Designing a minibinder against an 8-oxo-dGTP diphosphatase

A histidine sits in a loop of our target, offering a ring that can both form hydrogen bonds and rest against hydrocarbon. Nearby lie a methionine, a leucine and a short strand bearing a tyrosine. The target is an 8-oxo-dGTP diphosphatase from Candidatus Komeilibacteria, or possibly one domain of it, and the binder is a 67-residue miniprotein. Every structure and binding effect here is computed, and nothing has been measured.

Target sequence: MIEHETAQIGQKALILRNGKCLVLEGAAQPGTWDLPGGRINQGENPETALHRELQEELGIKKCTVGETFFYDLWYRPNKTTICLVASFVDIDREDFLMSHEHLQYAWITKEELKNYEFFTPIMSTMIQRAFEYHESKNNGN

Starting binder: SAIDAEKVKQEGDLVIITTENGNKPLYRLSDFKKLLGNLRLRRRKEDGTIKNYKLVYDKDKIVLVEE

A model of the two together, with the target as the first chain:
Amino acid sequence: MIEHETAQIGQKALILRNGKCLVLEGAAQPGTWDLPGGRINQGENPETALHRELQEELGIKKCTVGETFFYDLWYRPNKTTICLVASFVDIDREDFLMSHEHLQYAWITKEELKNYEFFTPIMSTMIQRAFEYHESKNNGN
Amino acid sequence: SAIDAEKVKQEGDLVIITTENGNKPLYRLSDFKKLLGNLRLRRRKEDGTIKNYKLVYDKDKIVLVEE
């Protein structure tokens, strides 16, 4: 009998400005990086959930959630599978008010991406593809 | 993460940290206190030695205590 996949939804914000992507260092695992975002609470609208996470993590009051760009399944040993869903997000400020969940933020270039370890390589892949997409659009393609 | 102790500033109930990348994350003091165990503060002395510091909050001020 074939059983269907189940997963929790983890939303991630691809925030690209001036050729750089915003990433956050996790406080619980120093040296390991993440994208802004998080899981959707039960019954919560996805866009509302992403706004809530950005306000909690970065103090962002205004943002525009754009198109969903990338998703993949993060299979974790002995843990619930997470469907990571990444959307482009435009923000209005860069003077972030951080939560205790993160040690710092960084604006990284595509070339610097290889210097960062993420909680899953899926995040590195989605960031790489986001850079390639933006480079194509910015070069008039 | 190791941060130069001179790069930590308090302005009212906000704490500003200047990272190695030049970014300036802000924290509320209450959130910053939760992070103290994960932050390493250091200061390079004029003779080139590096001293590590523990950051503590005393009477509305951030106080550096040498470890």

In the starting model, the binder's third strand pairs with the target's backbone at F96 and M98. The loop before that strand lies against target Y105, and the helix after it meets target H100. Each design is compared with the parent sequence, meaning the best one so far, and all swaps are in the binder.

Would N23L + K24L be a gain or a loss for binding to the target?

Prediction: A loss. In the parent sequence, binder N23 leans on target Y105 and hydrogen-bonds to its backbone, while its loop neighbour K24 only grazes that tyrosine. With leucines here, the binder finds no reliable placement. Leucine's side chain cannot hydrogen-bond, which may be the trouble at 23, but we cannot separate the two swaps.

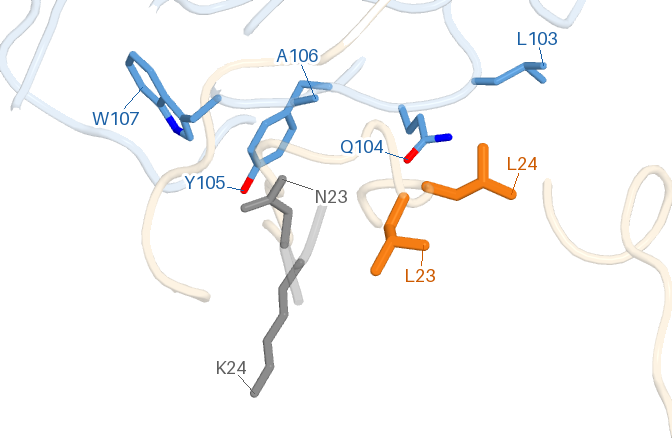
N23L + K24L laid onto the parent's pose near target L103 to W107, with old side chains gray, new ones orange and target residues blue. Throughout, dashed lines are the polar contacts of just the one model drawn; the text follows the consensus of the predictions, so the two can differ.

How would you sum up the effect of Y27L + R28L on binding?

Prediction: Reduced binding. Both positions lie on the binder's third strand. Y27 rests against target M98 and S99 and hydrogen-bonds to the backbone of H102 and L103, while R28 lies along target L97. The variant has no dependable pose. Leucines keep some greasy surface but give up reach and polar ends, and either swap could be responsible.

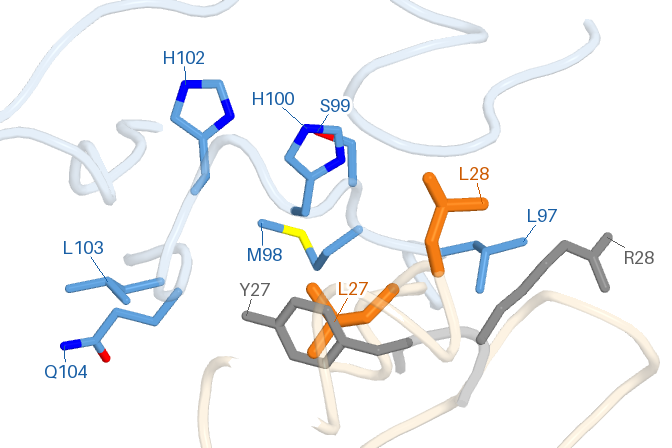
Y27L + R28L laid onto the parent's pose, with target L97 to H100 and H102 to Q104.

What happens to binding with L26K + L39M?

Prediction: It likely goes up. Binder L26 makes the backbone hydrogen bonds to target F96 and M98 and touches L97. Lysine keeps all of this, its long hydrocarbon stem standing in for leucine, and adds contact and a salt bridge with target D95. In a binder loop, M39 only brushes target L103, as L39 did. Binder Y27 gives up its contacts with target S99 and H102. The new charge pair is a tempting explanation, though this design does not isolate it. Both swaps join the parent sequence.

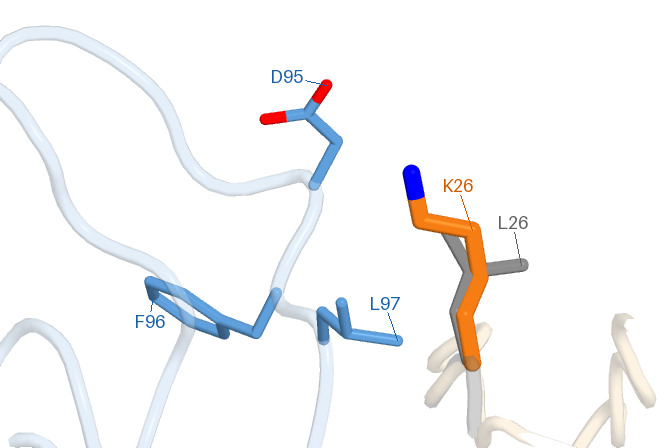
L26K beside target D95, F96 and L97.

Which binds more tightly, N23D + K26A or the parent sequence?

Prediction: The parent sequence, by a wide margin. The variant cannot be placed with any certainty. Alanine at binder 26 is too short to replace lysine's contacts with target D95 and L97. Aspartate at binder 23 keeps asparagine's shape but lacks its hydrogen-bond donor, which the backbone of target Y105 may need. Either or both could explain the result.

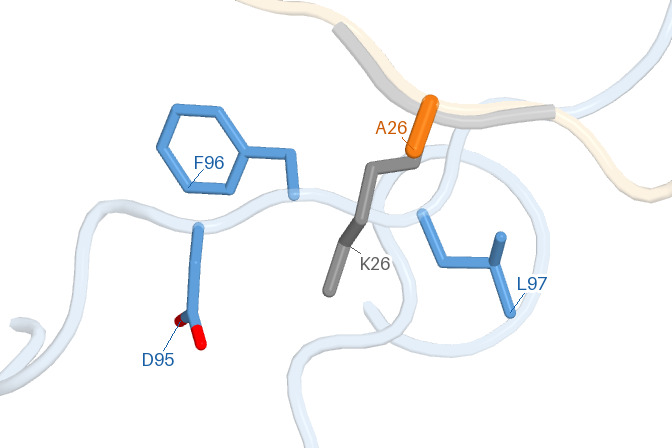
K26A beside target D95, F96 and L97.

Is G37D + V63K a gain or a loss?

Prediction: A gain. Yet neither binder position, 37 in a loop or 63 in the sixth strand, keeps in touch with the target before or after. Elsewhere, binder T19 meets target Q104, binder N21 bonds to the backbone of target Y105, and binder Y27 regains target S99. Binder K24 loses a bond to Y105, P25 leaves M98, and K26 slips away from D95. These shifts do not explain the result, which may be an indirect effect on the binder's own structure. We carry both swaps forward.

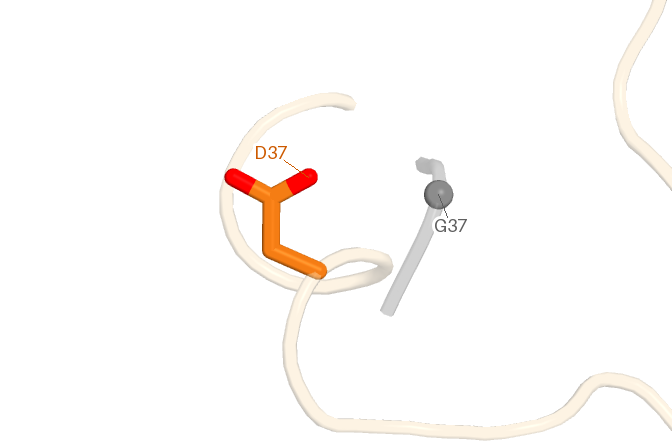
G37D, with the old binder laid onto the new pose and no target residue near enough to draw.

What does Y27E do to binding?

Prediction: Greatly reduced binding. This swap comes alone, so we can assign the effect to binder position 27. Tyrosine spreads its ring against target M98 and S99 and bonds to the backbone of H102 and L103. With glutamate, no convincing complex forms in the model. A flexible, negatively charged side chain is probably a poor substitute for a broad ring with a hydroxyl at its tip.

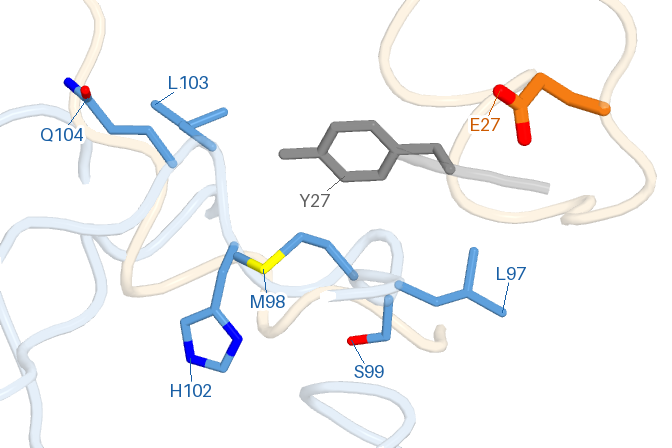
Y27E laid onto the parent's pose, with target L97 to S99 and H102 to Q104.

Where does binding go with N21G?

Prediction: It likely stays put. Binder N21, in a loop, hydrogen-bonds to the backbone of target Y105, and glycine makes no lasting contact. Meanwhile binder P25 settles against target M98 and Q104. Either this compensates or the bond was worth little, so a hydrogen bond in a model need not be essential. The parent sequence is unchanged.

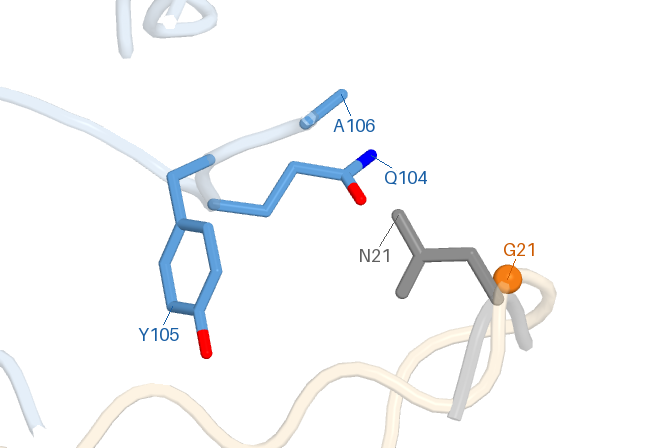
N21G near target Q104, Y105 and A106.

Set K26Q + D31L beside the parent sequence: which holds the target more tightly?

Prediction: The parent sequence, by far. Glutamine at binder 26 preserves the backbone pairing and the contact with target L97, though it has no charge. The visible change is in the binder's helix. D31 sits against target S99 and H100 and hydrogen-bonds to the histidine, including its backbone, whereas leucine hardly reaches H100. Other contacts shuffle, with binder S1, T19 and N21 losing some and K24 and P25 gaining some. Losing aspartate's polar grip is a plausible cause, but glutamine may share the blame.

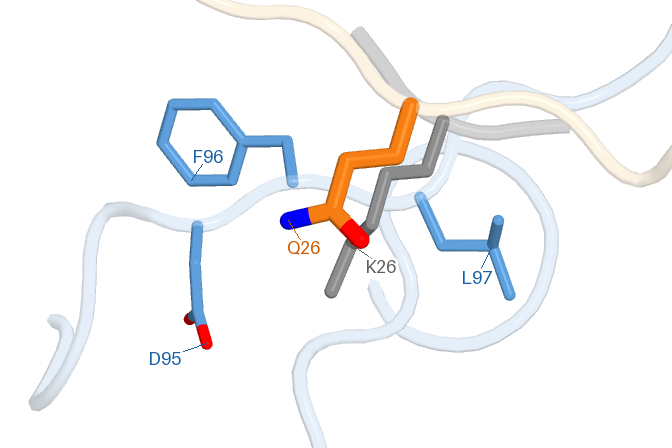
K26Q beside target D95, F96 and L97.

Would K26R count as a gain or a loss?

Prediction: Neither one. Arginine keeps the pairing with target F96 and M98 and the contact with L97. It also reaches target D95, making a salt bridge and a hydrogen bond to its backbone, which lysine does not do in the current parent's model. The extra contacts bring no clear predicted benefit, suggesting that either long, positive side chain will serve. Lysine stays.

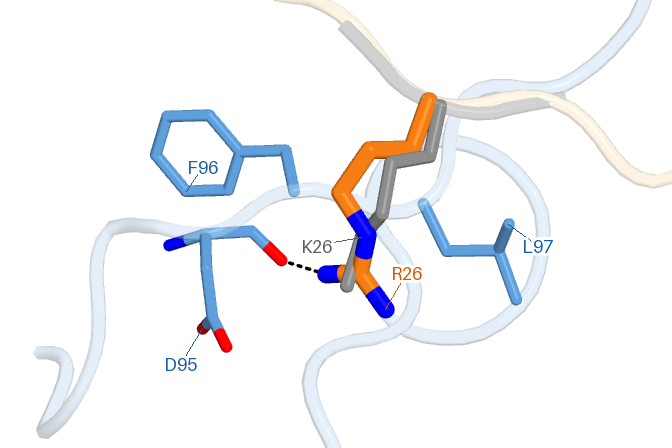
K26R beside target D95, F96 and L97.

How would you describe binding after K26L?

Prediction: Reduced binding. This restores the starting residue, and the contacts with target F96, L97 and M98 look the same as lysine's, so they do not explain the drop. Still, lysine and arginine both do better than leucine here. We can infer that positive charge near target D95 helps, even when a particular model shows no salt bridge.

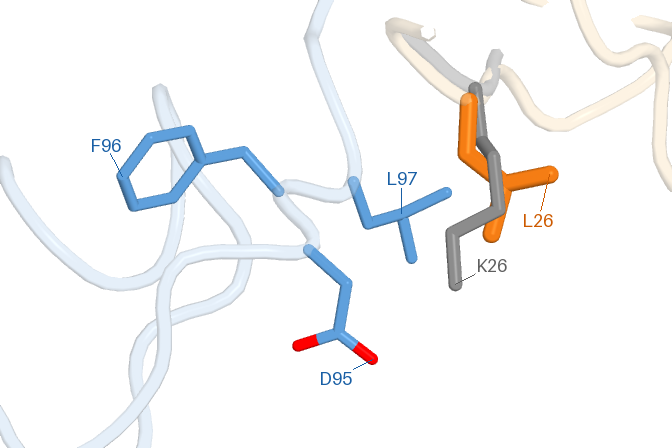
K26L beside target D95, F96 and L97.

What becomes of binding with P25L + Y27N?

Prediction: It likely falls steeply. Binder P25 rests on target Y105 just before the third strand, and binder Y27 spans target M98 to L103. With both replaced, the binder's position becomes uncertain. Asparagine can hydrogen-bond but lacks tyrosine's reach and ring, while leucine removes proline's restraint on the backbone. The outcome fits the other replacements of Y27, but tells us little about P25 alone.

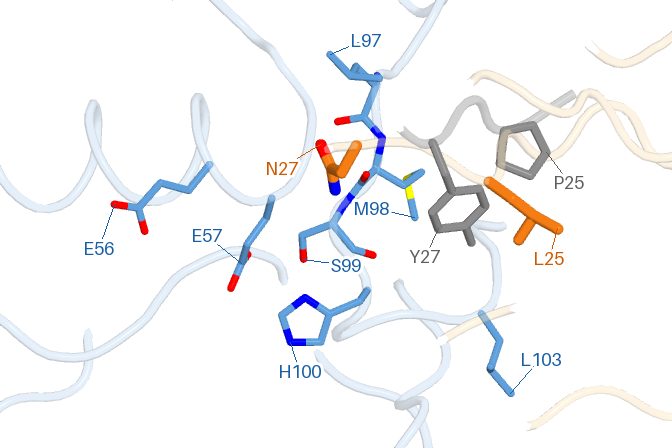
P25L + Y27N laid onto the parent's pose, with target E56, E57, L97 to H100 and L103.

Which is the tighter binder, N38V or the parent sequence?

Prediction: The N38V variant, by a large margin. Binder N38, in the loop after the helix, lies against target A27. Valine makes only light contact with target A27, P30 and L103. All three are nonpolar, so a small hydrophobic side chain may suit them better than an amide. Elsewhere, binder I3 replaces T19 against target Q104, K24 replaces N21 in bonding to target Y105, P25 returns to target M98, and Y27 leaves target S99. Valine's faint contacts hardly account for so large an effect, and the resettling may contribute. N38V enters the parent sequence.

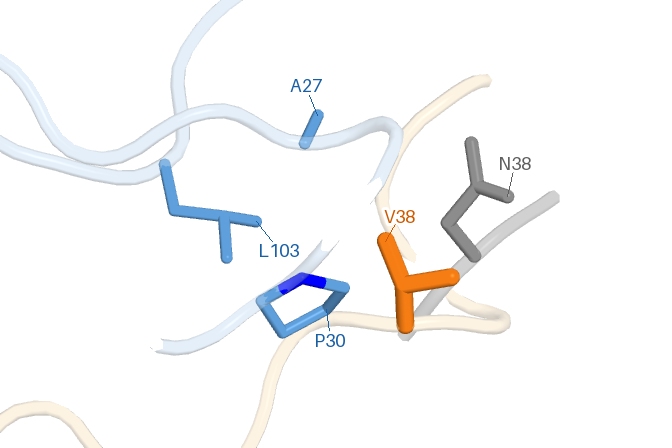
N38V among target A27, P30 and L103.

Do we gain or lose with S1Y + N23W?

Prediction: A large loss. At the binder's N-terminus, tyrosine keeps serine's hydrogen bond to target E25 and contact with P30, and adds packing against E25 and L103. Tryptophan at binder 23 spreads over target Y105, A106 and W107, but the hydrogen bond to the Y105 backbone is gone. Binder Y27 and D31 gain contacts around the histidine loop, while I3 leaves target Q104 and Y27 no longer rests against target L103. Touching more residues does not ensure a better prediction, though we cannot divide the cost between the swaps.

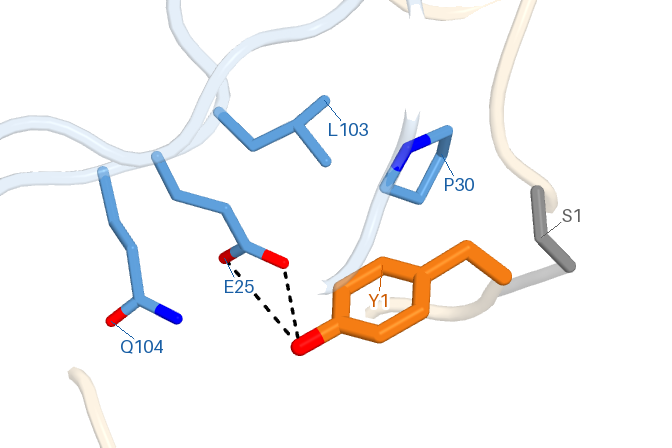
S1Y with target E25, P30, L103 and Q104, the old binder laid onto the new pose.

What is the net effect of A2P?

Prediction: Essentially unaltered binding. Alanine and proline alike only skim target Q104 from the binder's N-terminal loop. Binder S1 picks up a backbone hydrogen bond to target E25, with no evident payoff. This position seems peripheral, and we keep the parent sequence.

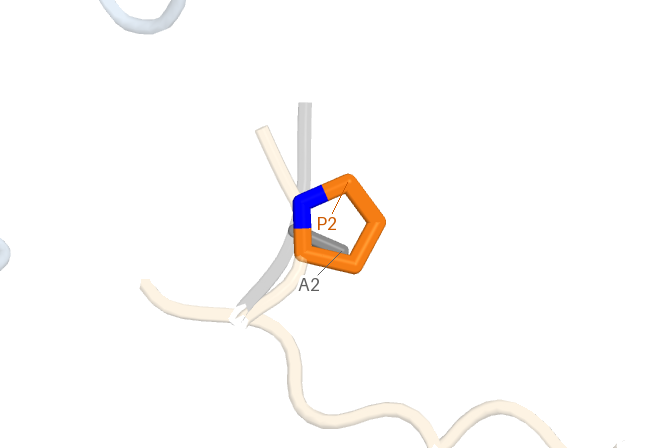
A2P, with no target residue near enough to draw.

What happens to binding with N23F?

Prediction: It likely drops sharply. Like tryptophan, phenylalanine covers target Y105, A106 and W107 and forfeits the hydrogen bond to the Y105 backbone. This time the swap stands alone. Leucine, aspartate and tryptophan at binder 23 also appeared in designs predicted to be weaker, so the likeliest reading is that this spot wants a small, neutral amide placed to bond with the target's backbone.

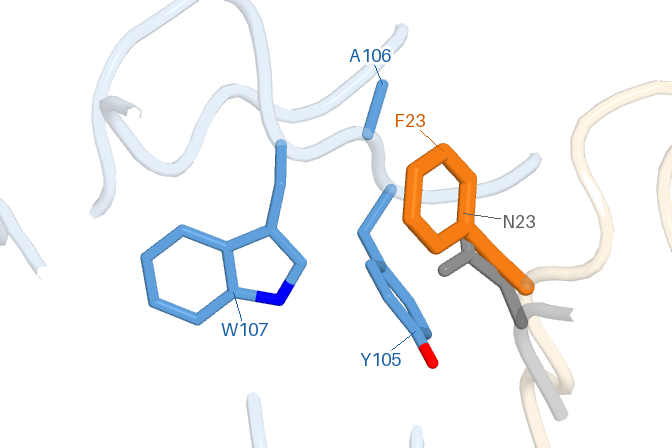
N23F beside target Y105, A106 and W107.

Between L35E and the parent sequence, which binds better?

Prediction: The parent sequence, and by a lot. Leucine in the binder's helix lies against target H100. Glutamate still touches it but forms no hydrogen bond or salt bridge, so we probably trade a good nonpolar contact for an unsatisfied charge. Binder N21 regains its bond to target Y105, while binder I3, P25 and Y27 lose their packing against target Q104, M98 and L103, respectively.

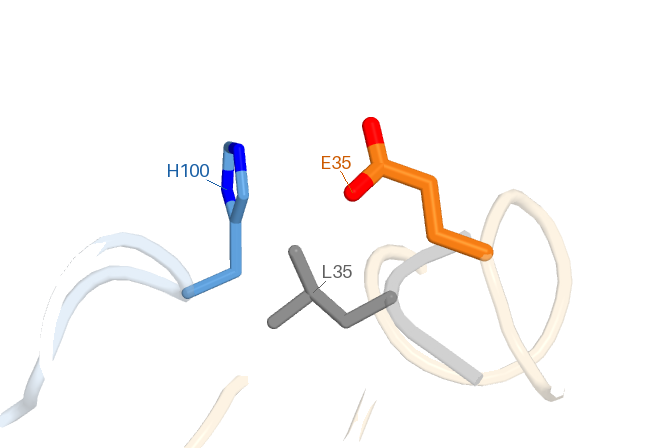
L35E beside target H100, with the old binder laid onto the new pose.

The best design overall carries L26K + G37D + N38V + L39M + V63K. It is predicted to bind far better than the starting binder, and its interface is modelled with confidence.

Final binder: SAIDAEKVKQEGDLVIITTENGNKPKYRLSDFKKLLDVMRLRRRKEDGTIKNYKLVYDKDKIKLVEE

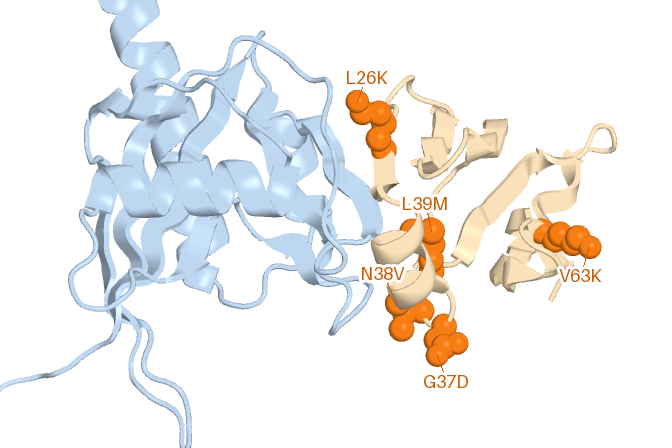
The final complex, with the target pale blue, the binder pale orange and side chains that differ from the start as orange spheres.

So what does this target want? The predictions favor a binder strand that pairs with the backbone of target F96 and M98, with lysine or arginine at binder 26 lying along target L97 near D95. They favor tyrosine at binder 27, against target M98 and L103, and asparagine at binder 23, bonded to the backbone of target Y105. Around target H100 they favor leucine at binder 35 and, less certainly, aspartate at 31. At binder 38, beside target A27, P30 and L103, they strongly prefer valine to asparagine. Binder P25 and R28 also sit in the interface but were never changed alone, while positions 2 and 21 tolerate the swaps tried.

The predictions argue against aromatic bulk at binder 23, leucine at 26, and glutamate at 27 or 35, and they give no reason to choose a side chain simply because it touches more of the target.